# Mutating a minibinder against FabG

The target is 3-oxoacyl-[acyl-carrier-protein] reductase FabG from Pseudomonadota.

Target sequence: MEVYFLKAVCASRLVTPIMLKQGGGAIINISTFDAFEPNAVFPTSGVMRAGLAAFSKLFADKYAAENVRMNNVLPGFIDSLPEKDEFRALIPMGRYGNSLTEIASVVAFLASDGGAYITGQNIRVDGGITRSV

Starting binder sequence: GIKTTTEMRTIKSKKGKPIPVAIIYIYDEDADPEDPDAEPIGTMIIAANGVAAIGPNKLTPAAAEKLRDDIAKAMARLF

Co-folded model of the target and the binder:
């Protein structure tokens, strides 16, 4: 069934007690299903993304006073995928993202003190490909 | 600065299911990570869903940027 959502819930339960004892922490969820938001071709991934967004907001609200943060990173097309001209043409930045410098850097930033006021968020790192605001 | 080491491990959930993780141990730049008595100043745990936990010490954005390659490598192995 929908393994990624259940893995996020289970993994957060494992690390939460550790973070509470240590006075805080940051959880960053990454969903590989969600490379493509609003495409009806993958309706199951949209449902899982909505569930993860709701879970992470509720989690963030619950533990914010304990300095435990949770955010989701939603990558677009990145360089670990085969490049196709038709997909590249949909990206306003005109290129695929770099998984090392453009996804991992965002994860590192969110985990750092630079992200200290960021929690409960869904952060698209997608070259502008999605249409929603 | 910081120094890092990375360990690939399987931990068990409360229900006993195996969860593959990458554990990045973060050390002060003056520490010797090969010293068995060295204490990390923080830890990052990356699971297949991208979960991360930073230890009790705060991590500056500049130090966190040095983790970027470690994070990307761990994600490529787990995802």
């Amino acid at each position: 069934m929908e393994v990624y959502f259940l893995k996020a819930v289970c993994a957060s339960r494992l690390v939460t007690p550790i973070m509470l004892k240590q006075g805080g922490g940051a959880i960053i969820n990454i969903s590989t299903f969600d490379a493509f938001e609003p495409n009806a071709v993958f309706p199951t991934s949209g449902v899982m993304r909505a569930g993860l967004a709701a879970f992470s907001k509720l989690f963030a609200d619950k533990y914010a006073a304990e300095n435990v943060r949770m955010n989701n990173v939603l990558p677009g097309f990145i360089d670990s995928l085969p490049e196709k001209d038709e997909f590249r043409a949909l990206i306003p930045m005109g290129r695929y993202g770099n998984s090392l410098t453009e996804i991992a850097s965002v994860v590192a930033f969110l985990a750092s003190d630079g992200g200290a006021y960021i929690t409960g968020q869904n952060i698209r790192v997608d070259g502008g490909i999605t249409r929603s605001v | 600065g910081i120094k890092t080491t990375t360990e690939m491990r399987t931990i068990k959930s409360k229900k006993g299911k195996p969860i593959p993780v990458a554990i990045i141990y973060i050390y002060d730049e003056d520490a010797d990570p090969e010293d068995p008595d060295a204490e990390p100043i923080g830890t990052m745990i990356i699971a297949a869903n991208g979960v991360a936990a930073i230890g009790p010490n705060k991590l500056t954005p500049a130090a966190a940027e040095k983790l970027r390659d470690d994070i990307a490598k761990a994600m490529a192995r787990l995802f």

All structures and outcomes here are computational predictions, untested by experiment.

## Step 1: A47D + I54M + G55H

These mutations are predicted to strengthen binding greatly, and together they become the baseline. Binder D47 hydrogen-bonds to the target backbone at C10 and A11, where alanine had no lasting contact. On the binder's fourth strand, M54 trades target A111 for the hydrophobic helical patch of V15, I18 and M19, while H55 hydrogen-bonds to the A111 backbone. Binder A53 also pairs with the backbone of target A26. No single mutation can take the credit.

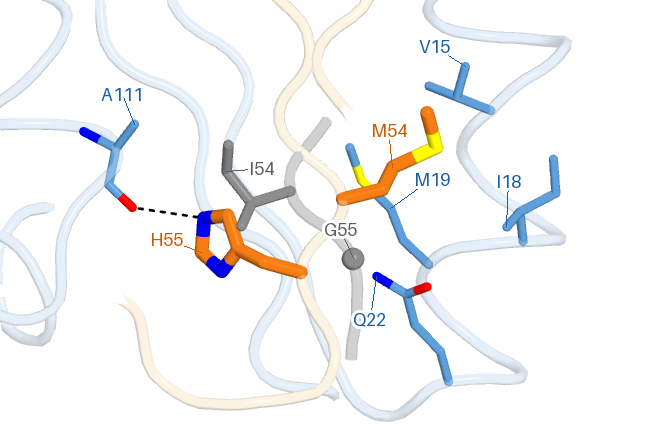
I54M and G55H near target V15, I18, M19, Q22 and A111, with old side chains gray, new ones orange and target residues blue. Only one of the repeated predictions is pictured each time, with dashes for its possible hydrogen bonds; only those that persist from model to model count as bonds in the text.

## Step 2: G50P + A52M + E65D

The variant ranks far lower, and the baseline stands. Binder G50 and A52 lie close to the target's A26–I30 strand, while E65 has no lasting contact. The mutant cannot be placed reliably. Proline may disrupt strand pairing, or methionine may crowd it.

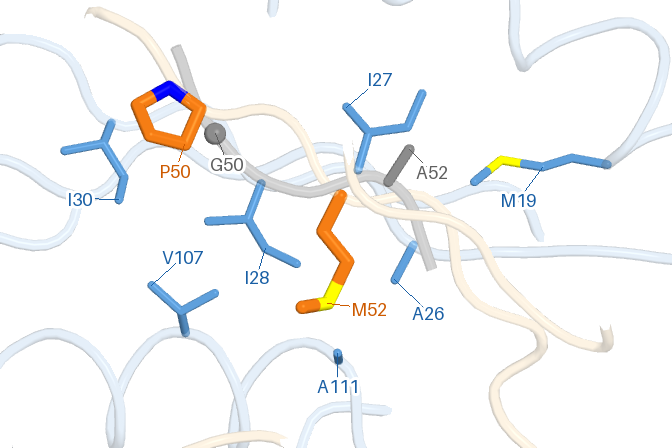
A52M and G50P with target M19, A26, I27, I28, I30, V107 and A111.

## Step 3: A53G

The predicted effect is strongly negative, so alanine stays. Binder A53 pairs with target A26 through its backbone, which glycine could also do, yet no dependable complex emerges. Glycine's flexibility probably loosens the strand.

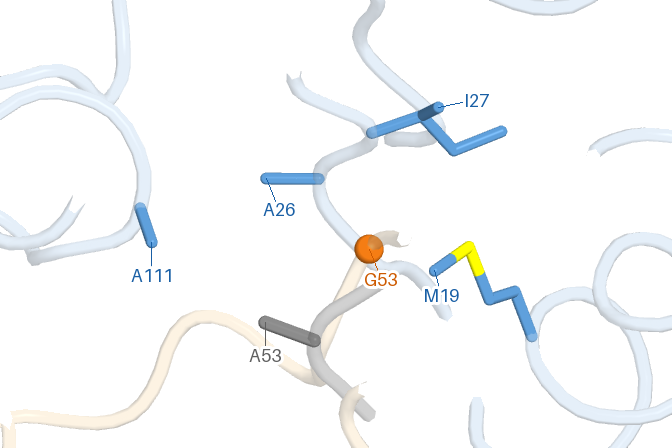
A53G with target M19, A26, I27 and A111.

## Step 4: I45V + G50L + A72R

This combination badly underperforms in silico and is dropped. Binder V45 loses a faint contact with target V15, L50 reaches target A11 and I27, and R72 in the binder's helix adds target T101 to L100. Binder N49 leaves target A8. Added contacts evidently do not guarantee a better fit.

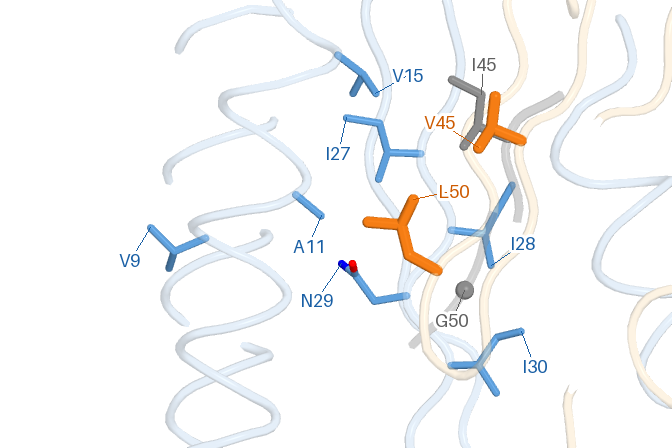
G50L and I45V with target V9, A11, V15 and I27–I30.

## Step 5: G50F + M54L + F79W

These changes are predicted to weaken binding sharply and are discarded. Binder F50 lies against target A11, S12, V15 and I27. L54 keeps target I18 and M19, loses V15 and gains a backbone hydrogen bond to Q22, while W79 adds target I78 to I30. Bulk at position 50 is a suspect shared with step 4, but neither step isolates it.

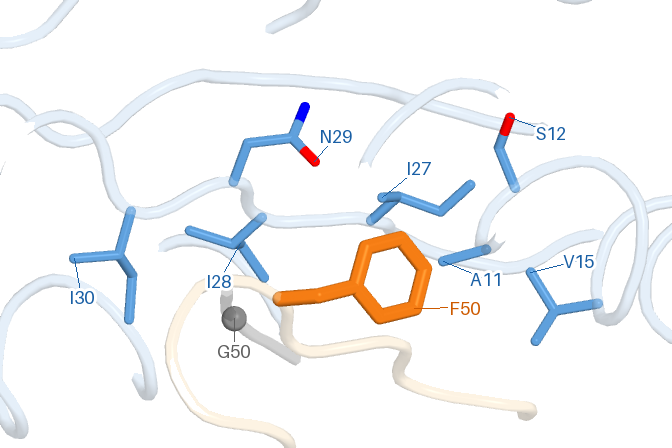
G50F with target A11, S12, V15 and I27–I30.

## Step 6: I71V + A72K + F79V

The design ranks far below the baseline and is set aside, with no reliable placement on the target. Binder I71 had rested against target A104, V107 and A108, A72 against L100, and F79 against I30. Shrinking two hydrophobic side chains while putting a charge beside a leucine plausibly undermines this surface.

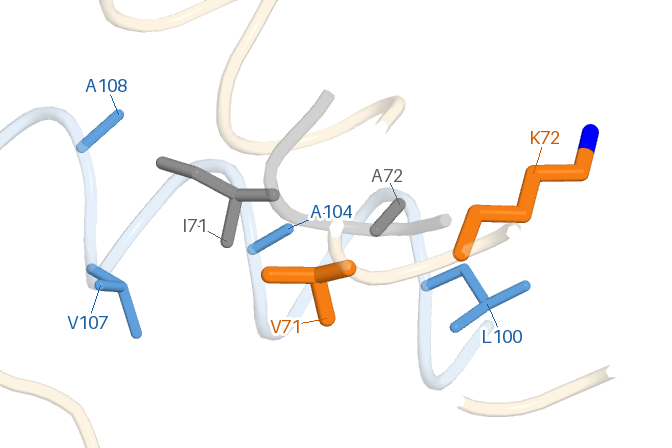
I71V and A72K with target L100, A104, V107 and A108.

## Step 7: I45T

This mutation is predicted to improve binding and joins the baseline. Binder I45, on the third strand, only grazed target V15, and threonine has no lasting contact, so the benefit seems indirect.

The binder repositions, and its fourth strand slips by one residue along the target strand. Binder G50 replaces N49 as the backbone partner of target I30, while binder V51 gives up pairing with target I28 and settles against A8 and A11. This new register may account for the gain.

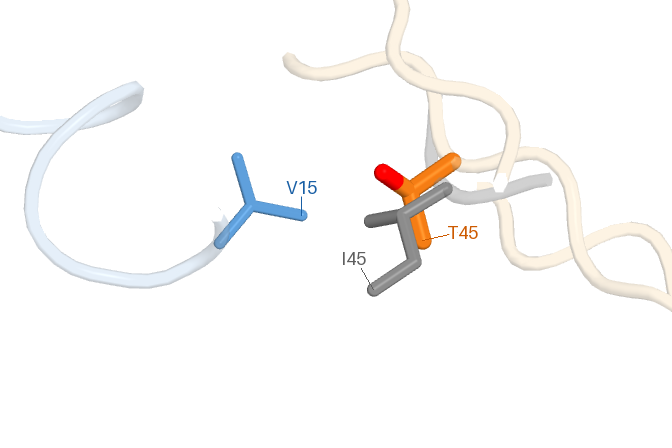
I45T with target V15.

## Step 8: A72R

Arginine is predicted to impair binding severely, so A72 stays. Both side chains touch target L100, but binder H55 now loses target I18 and M19, and V51 loses A8. A new hydrogen bond from binder R68 to target S105 does not compensate. A long, charged side chain may sit poorly against L100, which would also fit steps 4 and 6.

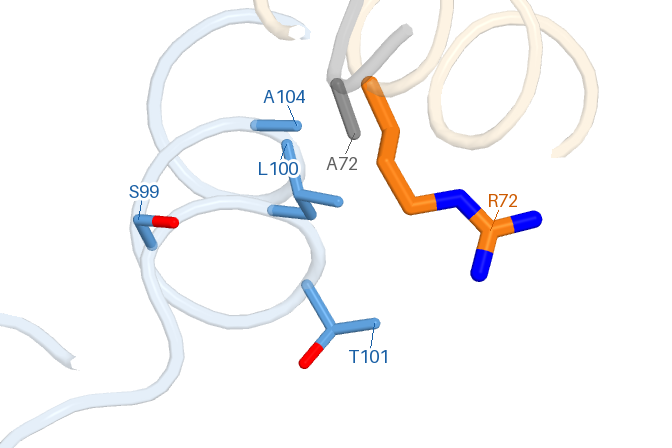
A72R with target S99, L100, T101 and A104.

## Step 9: N49R + G50P + L59D

The predicted effect is heavily negative, and none is kept. All three binder positions had made backbone hydrogen bonds to the target: N49 to Y4, G50 to I30 and L59 to D113. The mutant's placement is uncertain. Proline lacks the amide hydrogen used in strand pairing, and aspartate may repel D113, but these effects cannot be separated.

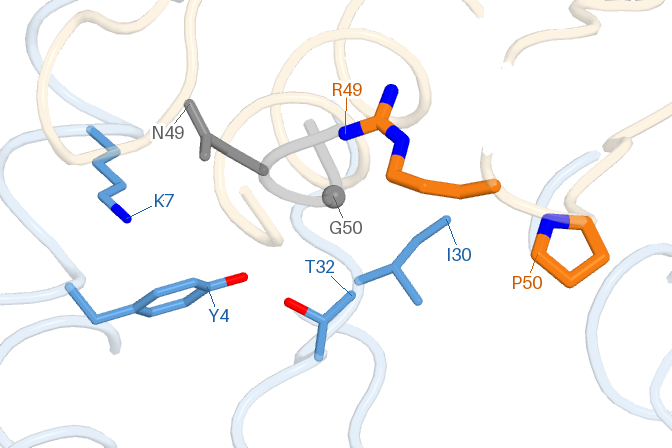
G50P and N49R, overlaid on the earlier design's pose, with target Y4, K7, I30 and T32.

## Step 10: K15L + M54T + R68Y

This set ranks much lower, leaving the baseline unchanged. Binder L15 cannot form lysine's salt bridge to target E2. T54 exchanges backbone pairing with target A26 and contact with A111 for M19 and Q22, and Y68 moves from target L100 and A104 to S105 and A108. The strand also slips back to its earlier register.

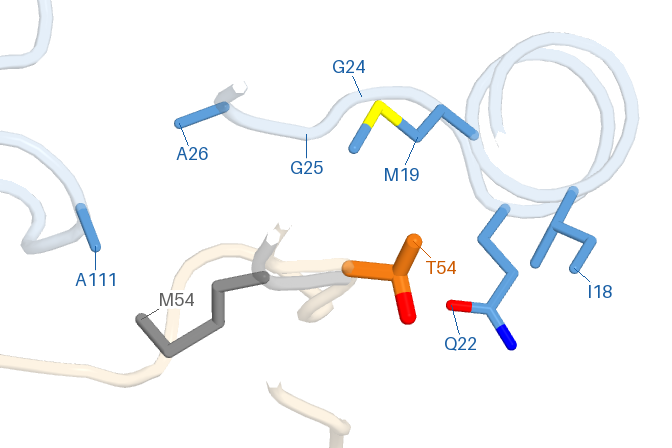
M54T with target I18, M19, Q22, G24–A26 and A111.

## Step 11: H55N + L59I + A64I

The variant underperforms in silico and is not adopted. Binder H55 had touched target I18 and M19 and hydrogen-bonded to Q22, whereas the smaller asparagine keeps only M19. I59 preserves the backbone bond to target D113. I64 reaches target F109 and S112, but binder P61 loses F109 and G114, perhaps displaced by this larger neighbour.

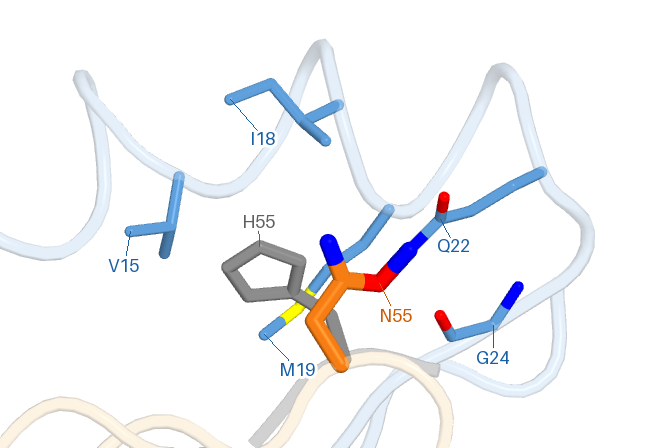
H55N with target V15, I18, M19, Q22 and G24.

## Step 12: D47I

Isoleucine is predicted to weaken binding markedly, so aspartate remains. In this baseline, binder D47 only brushes target A11, and I47 merely brushes A11 and L14. These contacts do not explain the loss. The strand returns to its earlier register, however, suggesting that position 47 influences its alignment.

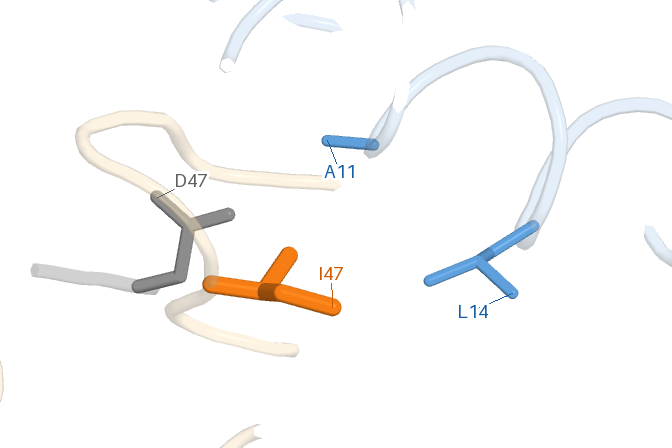
D47I with target A11 and L14.

## Step 13: M54I + H55F + A64V

The baseline outperforms this variant in silico by a wide margin and is retained. Binder I54 turns from target A26 and A111 to V15 and M19, while F55 takes over A111 and cannot make histidine's side-chain hydrogen bond to Q22. V64 touches target A108. The binder moves, breaking the pairing of its G50 with target I30.

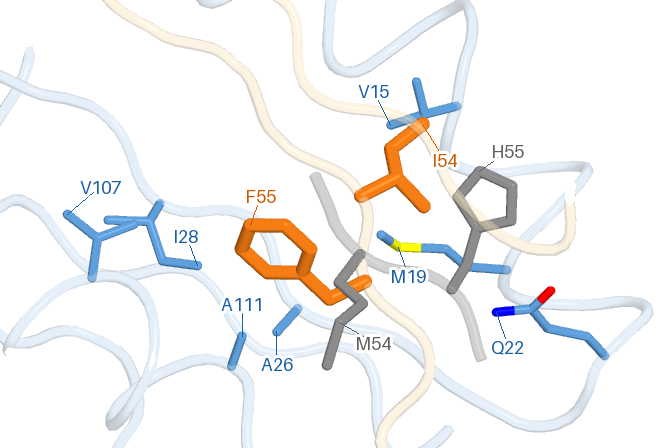
H55F and M54I with target V15, M19, Q22, A26, I28, V107 and A111.

## Step 14: E65A

The predicted effect is neutral, and E65 stays. This binder helix residue only skims target S105, so removing its charge probably costs little. Binder V51 loses target A8 without an evident penalty.

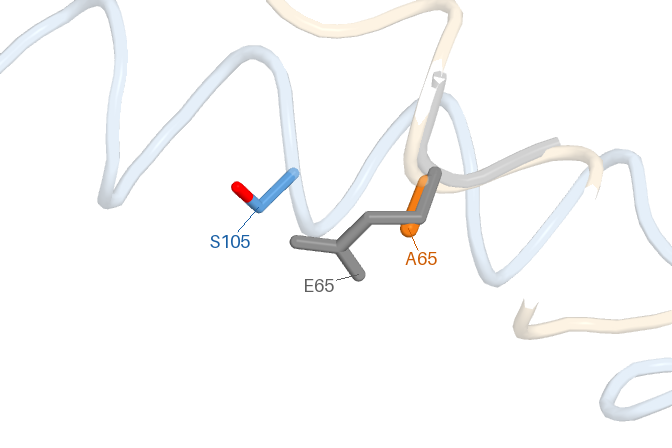
E65A with target S105.

## Step 15: M54I

Restoring the starting isoleucine is predicted to impair binding greatly, so methionine is kept. Binder M54 pairs with the backbone of target A26 and touches A111, whereas I54 faces I18 and Q22. The binder shifts, and its G50 loses target I30. Methionine's flexible, unbranched chain may fit where branched ones cannot, consistent with the leucine and threonine variants.

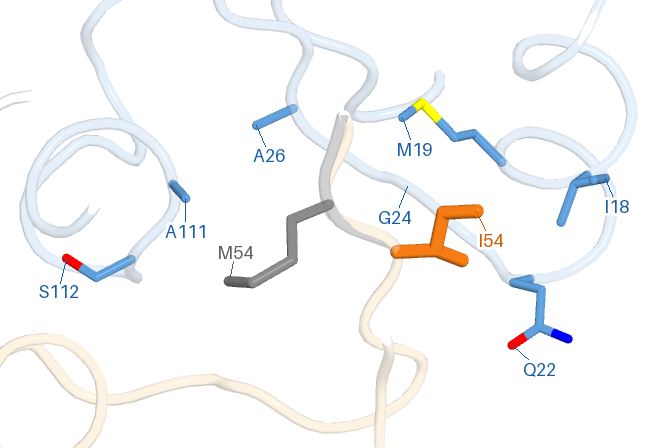
M54I with target I18, M19, Q22, G24, A26, A111 and S112.

## Step 16: I11W

Tryptophan ranks about level with the baseline and is not carried forward. On the binder's first strand, it turns a glancing contact with target L14 into a firmer one, while binder V51 loses target A8. Extra hydrophobic bulk at this edge appears tolerated but unrewarded.

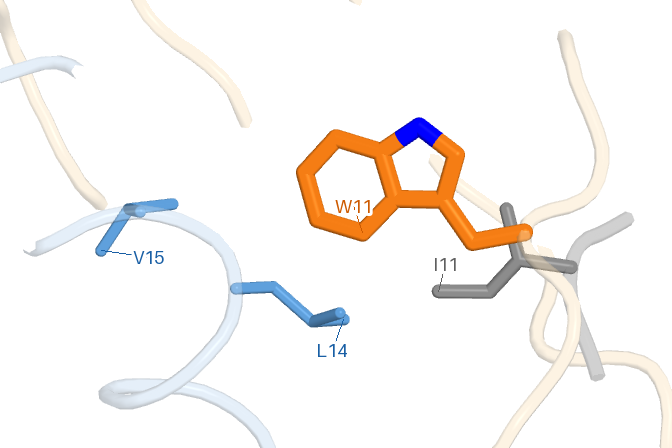
I11W with target L14 and V15.

## Step 17: F79A

This truncation is predicted to weaken binding substantially, so F79 stays. The binder's terminal ring rests against target T32, a contact alanine cannot maintain. The binder moves and its strand reverts to the earlier register, suggesting that the ring anchors this end of the interface.

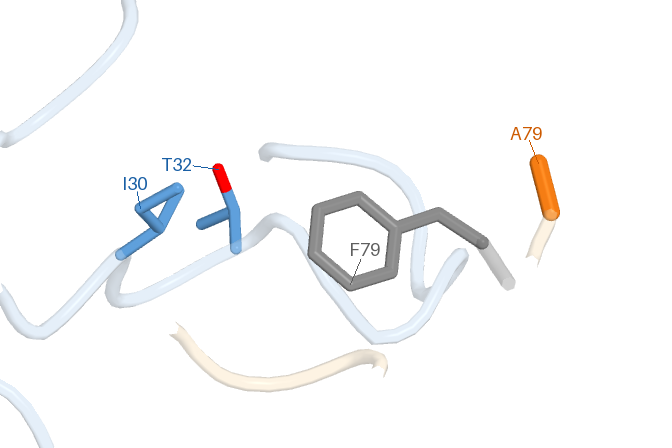
F79A with target I30 and T32.

## Step 18: P61I

Predicted binding is essentially unchanged, and proline is retained. In the binder's helix, I61 keeps target G114, loses F109 and gains a backbone hydrogen bond to D113. Binder N57 also hydrogen-bonds to target N67. The gains and loss may cancel.

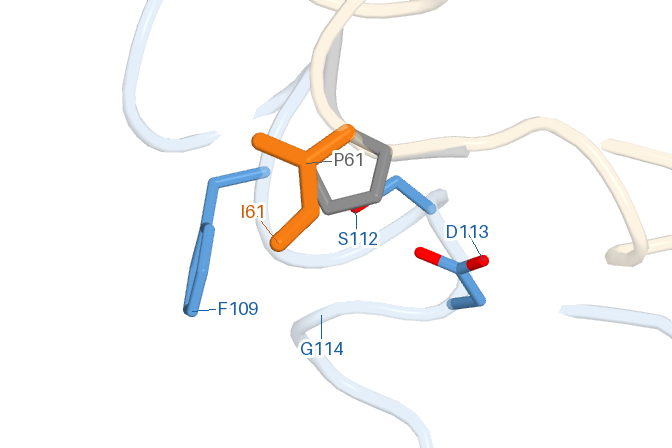
P61I with target F109 and S112–G114.

## The final design

The best design is the baseline from step 7, carrying I45T + A47D + I54M + G55H. It ranks far higher than the start, and its interface is predicted with confidence.

Final binder sequence: GIKTTTEMRTIKSKKGKPIPVAIIYIYDEDADPEDPDAEPIGTMTIDANGVAAMHPNKLTPAAAEKLRDDIAKAMARLF

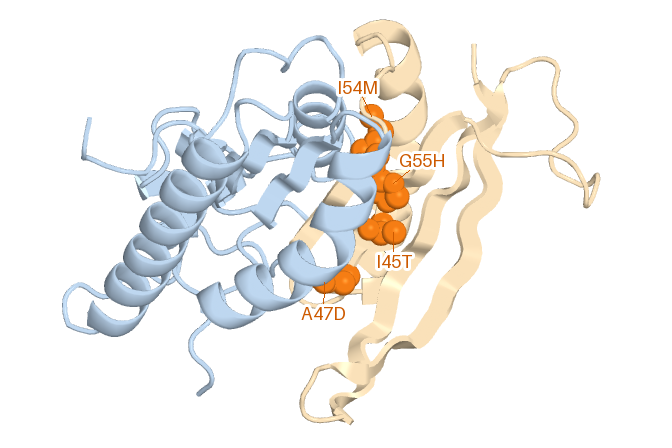
The final complex, with the target pale blue, the binder pale orange and side chains that differ from the start as orange spheres.

## What the target wants

The predictions favor a binder strand that pairs with the target's own, with binder G50, A52 and M54 opposite target I30, I28 and A26. They favor alanine over glycine at binder 53, against target V15, and methionine over isoleucine at 54, against A111. Binder H55 suits its site by combining nonpolar contact with target I18 and M19 with a hydrogen bond to Q22, although it was never changed alone. Polar T45 and D47 are preferred to isoleucine, apparently through the strand's register.

On the binder's helix, the favored design sets hydrophobic I71 against target A104, V107 and A108, M75 against I103 and a small A72 against L100. The aromatic ring of binder F79 covers target T32. Binder positions 11, 61 and 65 tolerate the substitutions tried.

The predictions argue against arginine at binder 72, removing the ring at 79, and proline or bulk at 50, though the evidence at 50 comes only from combined mutations. Overall, they favor preserving the strand's alignment over adding contacts.